# Shaping an antibody against a bacterial acyl carrier protein

Our target is a bacterial acyl carrier protein, the small protein that holds growing chains during fatty acid synthesis.

Here is its sequence: MDVLETVKEIIAEELMLDEDEVTAEATFDDLGADSLDIVEIVMAFEDEFDVEIPDEDAEEIQTVQDAVDYINDLL

And here is our starting antibody Fv: VH: QVQLVQSGSELKKPGASVKVSCKASGYTFTDYAMNWVRQAPGQGLEWMGWINTDTGKPTYAQGFTGRFVFSLDTSVSTAYLQISSLKAEDTAVYYCARGGNPKLKRLYGRIPFGVWGQGTTVTVSS VL: DIQMTQSPSTLSASVGDRVTITCRASQSIDRLLAWYQQKPGKAPKLLIYKASNLLSGVPSRFSGSGSGTEFTLTISSLQPDDFATYYCQQYGRYPVTFGQGTKLEIK

We number each chain sequentially. The target site is mostly helical, with acidic residues such as E9, E13, E14, D37, E40 and D47 surrounding hydrophobic ones such as I10, L15, M43 and the loop residue M16.

Every structure and effect we discuss comes from computation, with nothing measured. The starting antibody, which has no reliable pose on the target, is our first parent sequence.

## 1. Light N53→H

Light N53→H is predicted to stabilize the complex. A pose emerges in which this CDR-L2 histidine rests against target D37 and hydrogen-bonds to it, perhaps providing an anchor. We carry it forward.

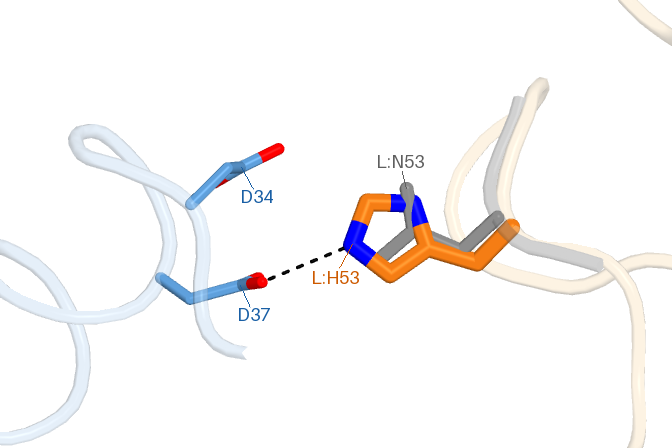
Light N53→H near target D34 and D37, with the old side chain gray, the new one orange and target residues blue. Only one of the repeated predictions is pictured each time, with dashes for its possible hydrogen bonds; a bond that most other predictions lack is treated as absent in the text.

## 2. Heavy L107→D / light Y49→V

What this variant does to predicted binding is reduce it sharply, leaving no dependable pose. Heavy L107, in CDR-H3, lay against target I10, E13 and E14, where aspartate would probably be repelled. Light Y49, in the framework, covered target L15 and M16, which valine may not reach. Either mutation could be responsible.

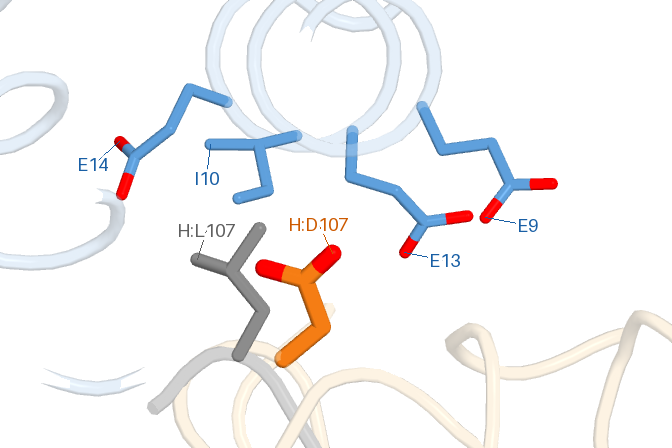
Heavy L107→D laid onto the parent's pose, with target E9, I10, E13 and E14.

## 3. Heavy N101→K / light Y49→F

The model suggests that this pair raises affinity. In CDR-H3, heavy K101 keeps the asparagine's contacts with target E13 and adds salt bridges to E9 and E19, while heavy K103 also gains one to E9. Light F49 gives up a hydrogen bond to the target L15 backbone but still covers L15 and M16. Charge pairing plausibly helps, though we cannot separate the mutations. Both join the parent sequence.

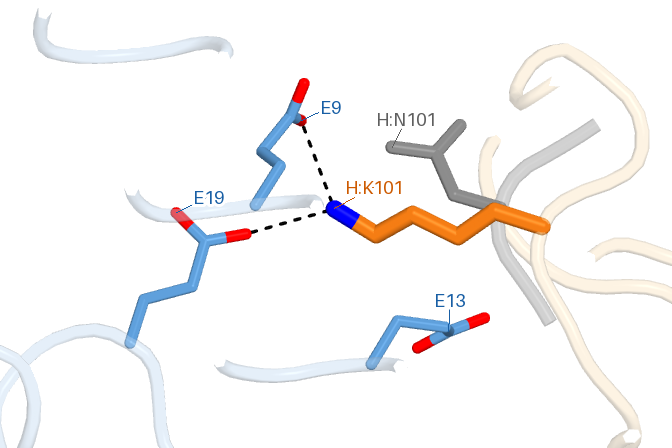
Heavy N101→K with target E9, E13 and E19.

## 4. Heavy L104→R

When we introduce heavy L104→R, predicted binding falls steeply and the pose becomes uncertain. This CDR-H3 leucine nestled among target E9, I10 and E13. Despite the nearby acids, the spot seems to need a hydrophobic side chain of the right shape.

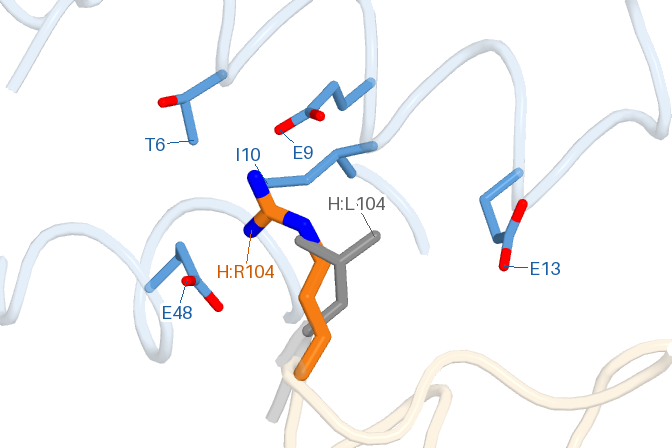
Heavy L104→R laid onto the parent's pose, with target E9, I10, E13 and E48.

## 5. Heavy L107→F / light F49→M

This variant is a much worse predicted binder than the parent sequence, with no convincing pose. A rigid ring may fit poorly where heavy L107 met target I10 and E13, or flexible methionine may cover target L15 and M16 less well than light F49.

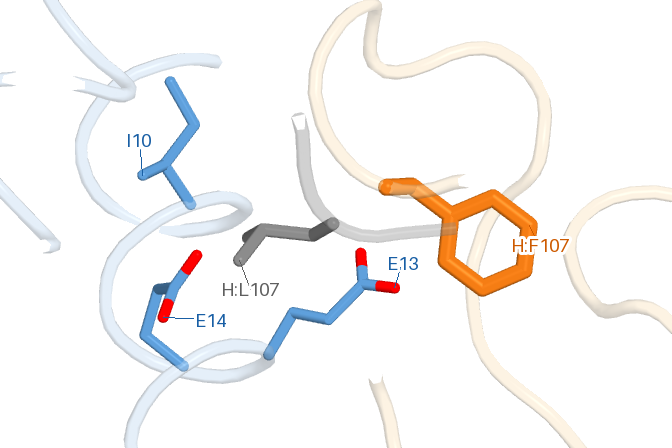
Heavy L107→F with target I10, E13 and E14.

## 6. Heavy R106→G / light H53→R

Introducing these mutations greatly decreases predicted affinity. Heavy R106, in CDR-H3, stretched across target M43 and A44 to pair with D47; glycine only grazes D47. Light R53 makes a salt bridge to target D37 and a hydrogen bond to the G32 backbone. Those look favorable, so the missing heavy-chain arginine is the likelier cause.

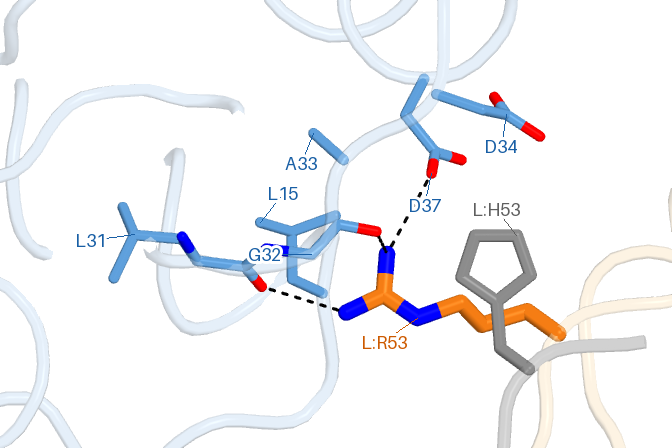
Light H53→R with target G32, D34 and D37.

## 7. Heavy R106→Y / light F49→Y

Together, these mutations destabilize the modelled complex. Heavy Y106 lies along target E40, M43, A44 and D47 but cannot form the salt bridge, and heavy K105 loses its backbone hydrogen bond to target E48. Light Y49 regains its bond to the target L15 backbone. Surface coverage may be a poor substitute for the charge pair.

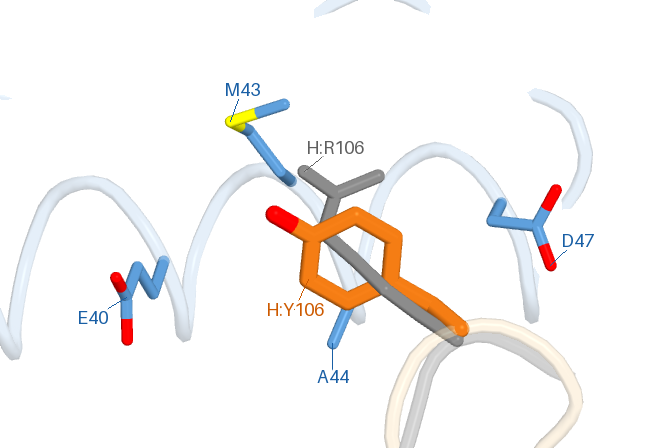
Heavy R106→Y with target E40, M43, A44 and D47.

## 8. Heavy K103→I / R106→D

The predicted effect here is a large reduction in binding. Heavy I103 loses the lysine's salt bridge to target E9 and merely brushes E48. Heavy D106 puts a negative charge beside target D47. Two attractions vanish and a repulsion appears, so both mutations probably hurt.

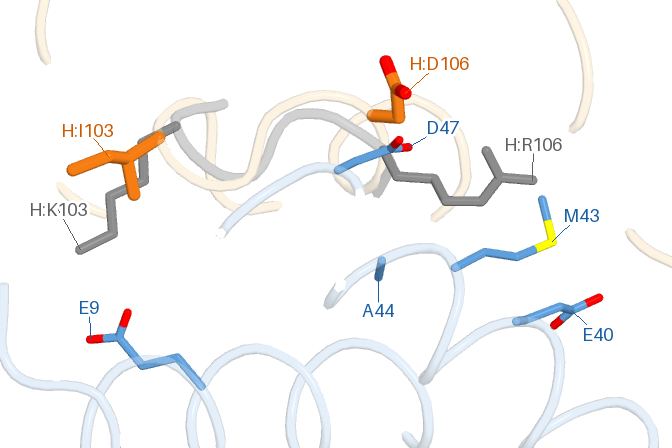
Heavy K103→I / R106→D with target E9, M43, A44 and D47.

## 9. Heavy K105→H

The model leaves affinity about where it was with heavy K105→H. The CDR-H3 lysine hydrogen-bonded to the target D47 backbone and, through its own backbone, to E48. Histidine hardly reaches either, suggesting that these contacts contribute little. We keep the lysine.

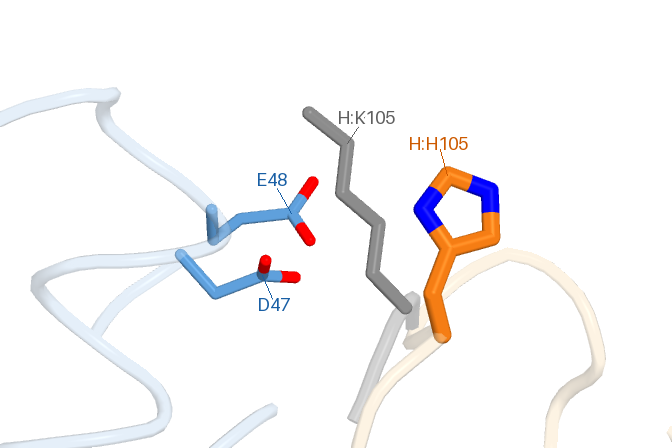
Heavy K105→H with target D47 and E48.

## 10. Heavy G100→P

With heavy G100→P in the parent sequence, predicted binding declines drastically and no clear pose remains. Glycine only skimmed target E13, so its value may lie in the backbone shape it allows CDR-H3, which proline would restrict.

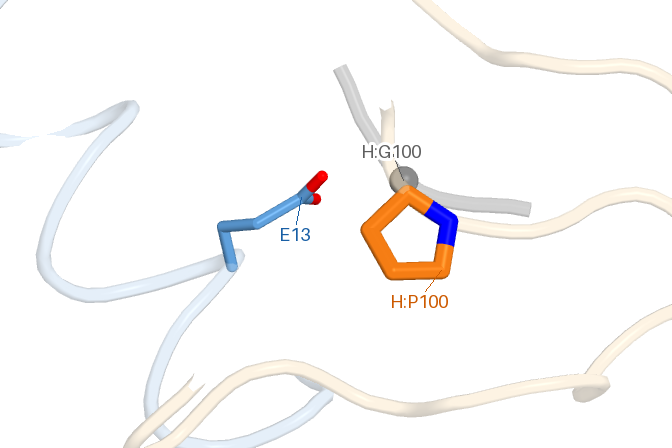
Heavy G100→P laid onto the parent's pose, with target E13.

## 11. Heavy Y32→D / L107→Y

Against our target, this variant is predicted to bind far worse, and it lacks a trustworthy pose. Heavy Y32, in CDR-H1, sat at the edge of target E13, which could repel an aspartate. Heavy Y107 again puts a ring where leucine met target I10 and E13. We cannot tell which matters more.

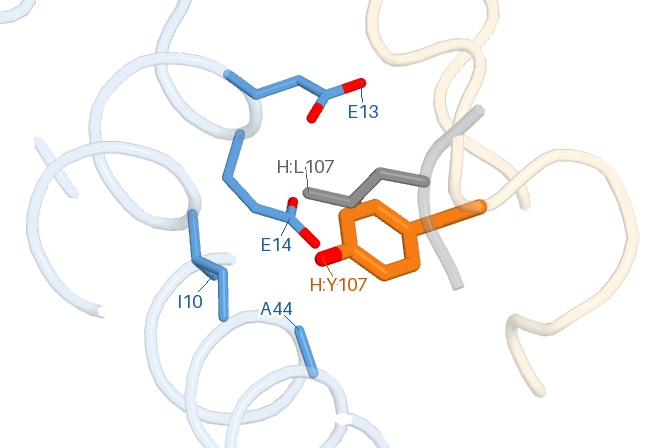
Heavy L107→Y with target I10, E13, E14 and A44.

## 12. Heavy G100→R

Introducing heavy G100→R lowers computed affinity severely, and the pose is lost. Target E13 is close by, but a possible charge partner is apparently not enough. Arginine may crowd the interface or distort the loop.

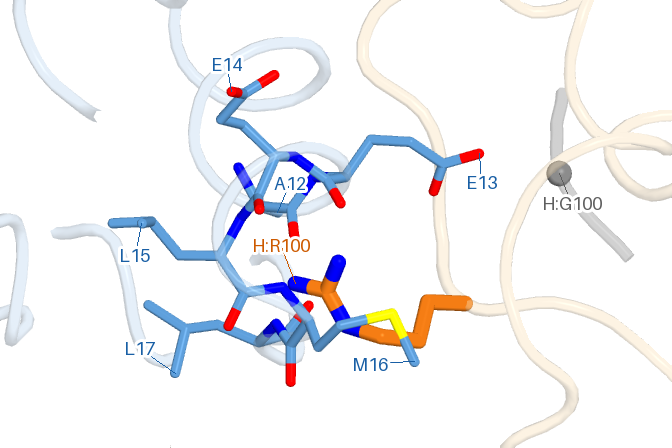
Heavy G100→R laid onto the parent's pose, with target E13, E14, L15 and M16.

## 13. Heavy L107→R / light L55→F

These two mutations are predicted to stabilize the complex. Heavy R107 trades leucine's contacts with target I10 and E13 for salt bridges to E14 and E40. In CDR-L2, light F55 leans on target M16 as leucine did, and light L46 now joins it. Charge pairing and a snugger methionine could both contribute. This becomes the parent sequence.

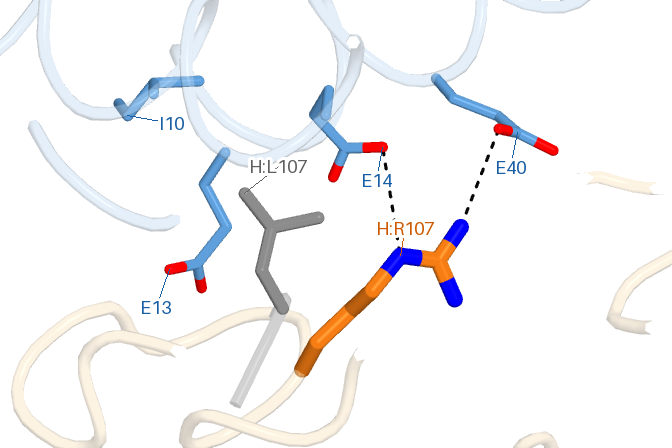
Heavy L107→R with target I10, E13, E14 and E40.

## 14. Light K50→R

What light K50→R does to modelled binding is weaken it greatly. This CDR-L2 lysine bridged target E14, D37 and E40, and hydrogen-bonded to the E14 backbone. Arginine keeps all but the E40 bridge. That loss hardly explains so large a drop; perhaps the compact lysine tip fits the cluster better.

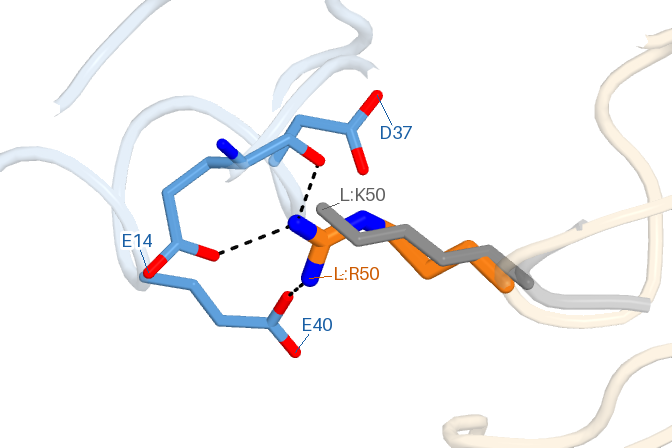
Light K50→R with target E14, D37 and E40.

## 15. Heavy L104→T

The model suggests that heavy L104→T leaves affinity much lower. Short, polar threonine makes no lasting target contact. Heavy K105 also loses its hydrogen bond to target E48, and heavy R106 its contact with M43, so the leucine may seat this whole stretch of loop.

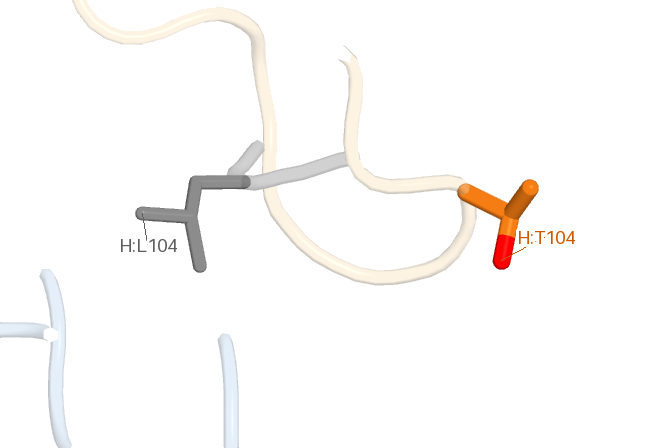
Heavy L104→T, with the parent laid onto the new pose and no target residue close enough to draw.

## 16. Heavy L104→F / light F49→Y

When these go in, predicted binding drops heavily. Heavy F104 touches target E9, I10 and E48 but leaves E13, while heavy K105 and R106 lose their contacts with E48 and M43, respectively. Light Y49 restores its hydrogen bond to the target L15 backbone. The ring at heavy 104 may displace the loop, though the tyrosine could share responsibility.

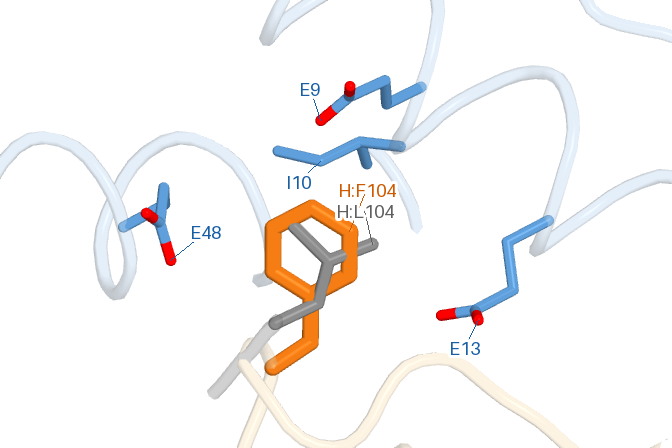
Heavy L104→F with target E9, I10, E13 and E48.

## 17. Heavy K105→R / light R31→M

This variant is expected to be a far weaker binder than the parent sequence. Heavy R105 keeps the lysine's contacts and adds a salt bridge to target D50. In CDR-L1, light M31 still touches target L36 but forfeits arginine's bridges to D34, D37 and E40, which probably dominates.

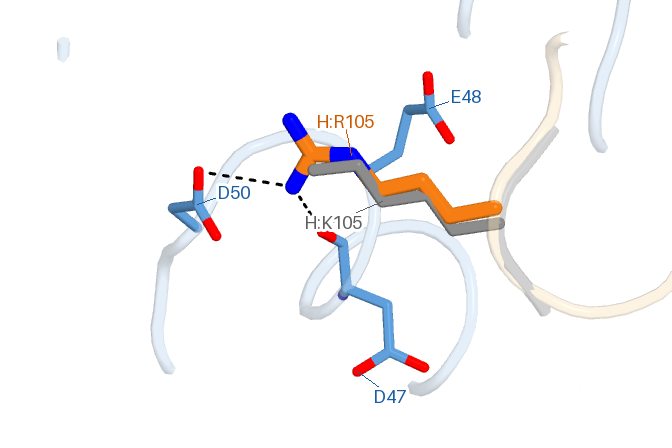
Heavy K105→R with target D47, E48 and D50.

## 18. Heavy G100→T

Introducing heavy G100→T decreases predicted affinity, though less than proline or arginine did. Threonine gains a hydrogen bond to target E13, yet heavy R106 slips off M43. All three replacements suggest that this loop needs glycine's small size or flexibility.

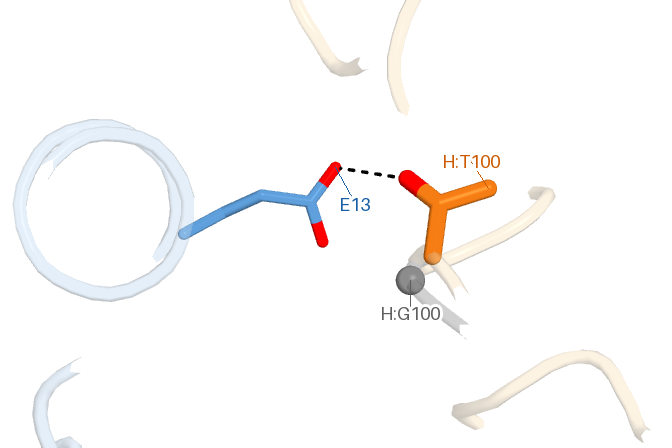
Heavy G100→T with target E13.

## What this target wants

Our best design is variant 13, carrying heavy N101→K / L107→R and light Y49→F / N53→H / L55→F. It has a confidently modelled interface and far better predicted binding than the start.

Here is its sequence: VH: QVQLVQSGSELKKPGASVKVSCKASGYTFTDYAMNWVRQAPGQGLEWMGWINTDTGKPTYAQGFTGRFVFSLDTSVSTAYLQISSLKAEDTAVYYCARGGKPKLKRRYGRIPFGVWGQGTTVTVSS VL: DIQMTQSPSTLSASVGDRVTITCRASQSIDRLLAWYQQKPGKAPKLLIFKASHLFSGVPSRFSGSGSGTEFTLTISSLQPDDFATYYCQQYGRYPVTFGQGTKLEIK

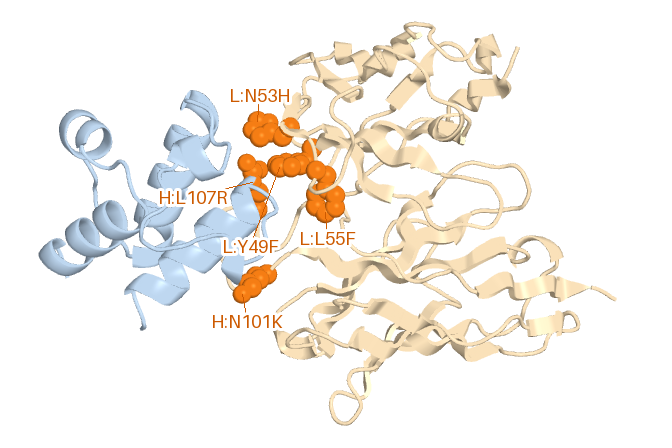
The final complex, with the target pale blue, the binder pale orange and side chains that differ from the start as orange spheres.

The predictions favor positive side chains placed precisely against the target's acids. Heavy K101 and K103 meet E9, heavy R106 meets D47, and heavy R107 spans E14 and E40. Light R31 and K50 engage the cluster around D37 and E40, with light H53 hydrogen-bonding to D37.

They also favor hydrophobic contact in two places: leucine at heavy 104 against target I10, and light L46, F49 and F55 around target M16. Heavy 100 does best as glycine, while heavy 105 tolerates histidine.

They argue against adding negative charge near these acids, removing the arginines at heavy 106 or light 31, and putting rings at heavy 104 or 107, although that evidence comes from paired mutations. And positive charge alone is not enough: arginine is predicted to do much harm at heavy 100, heavy 104 and light 50.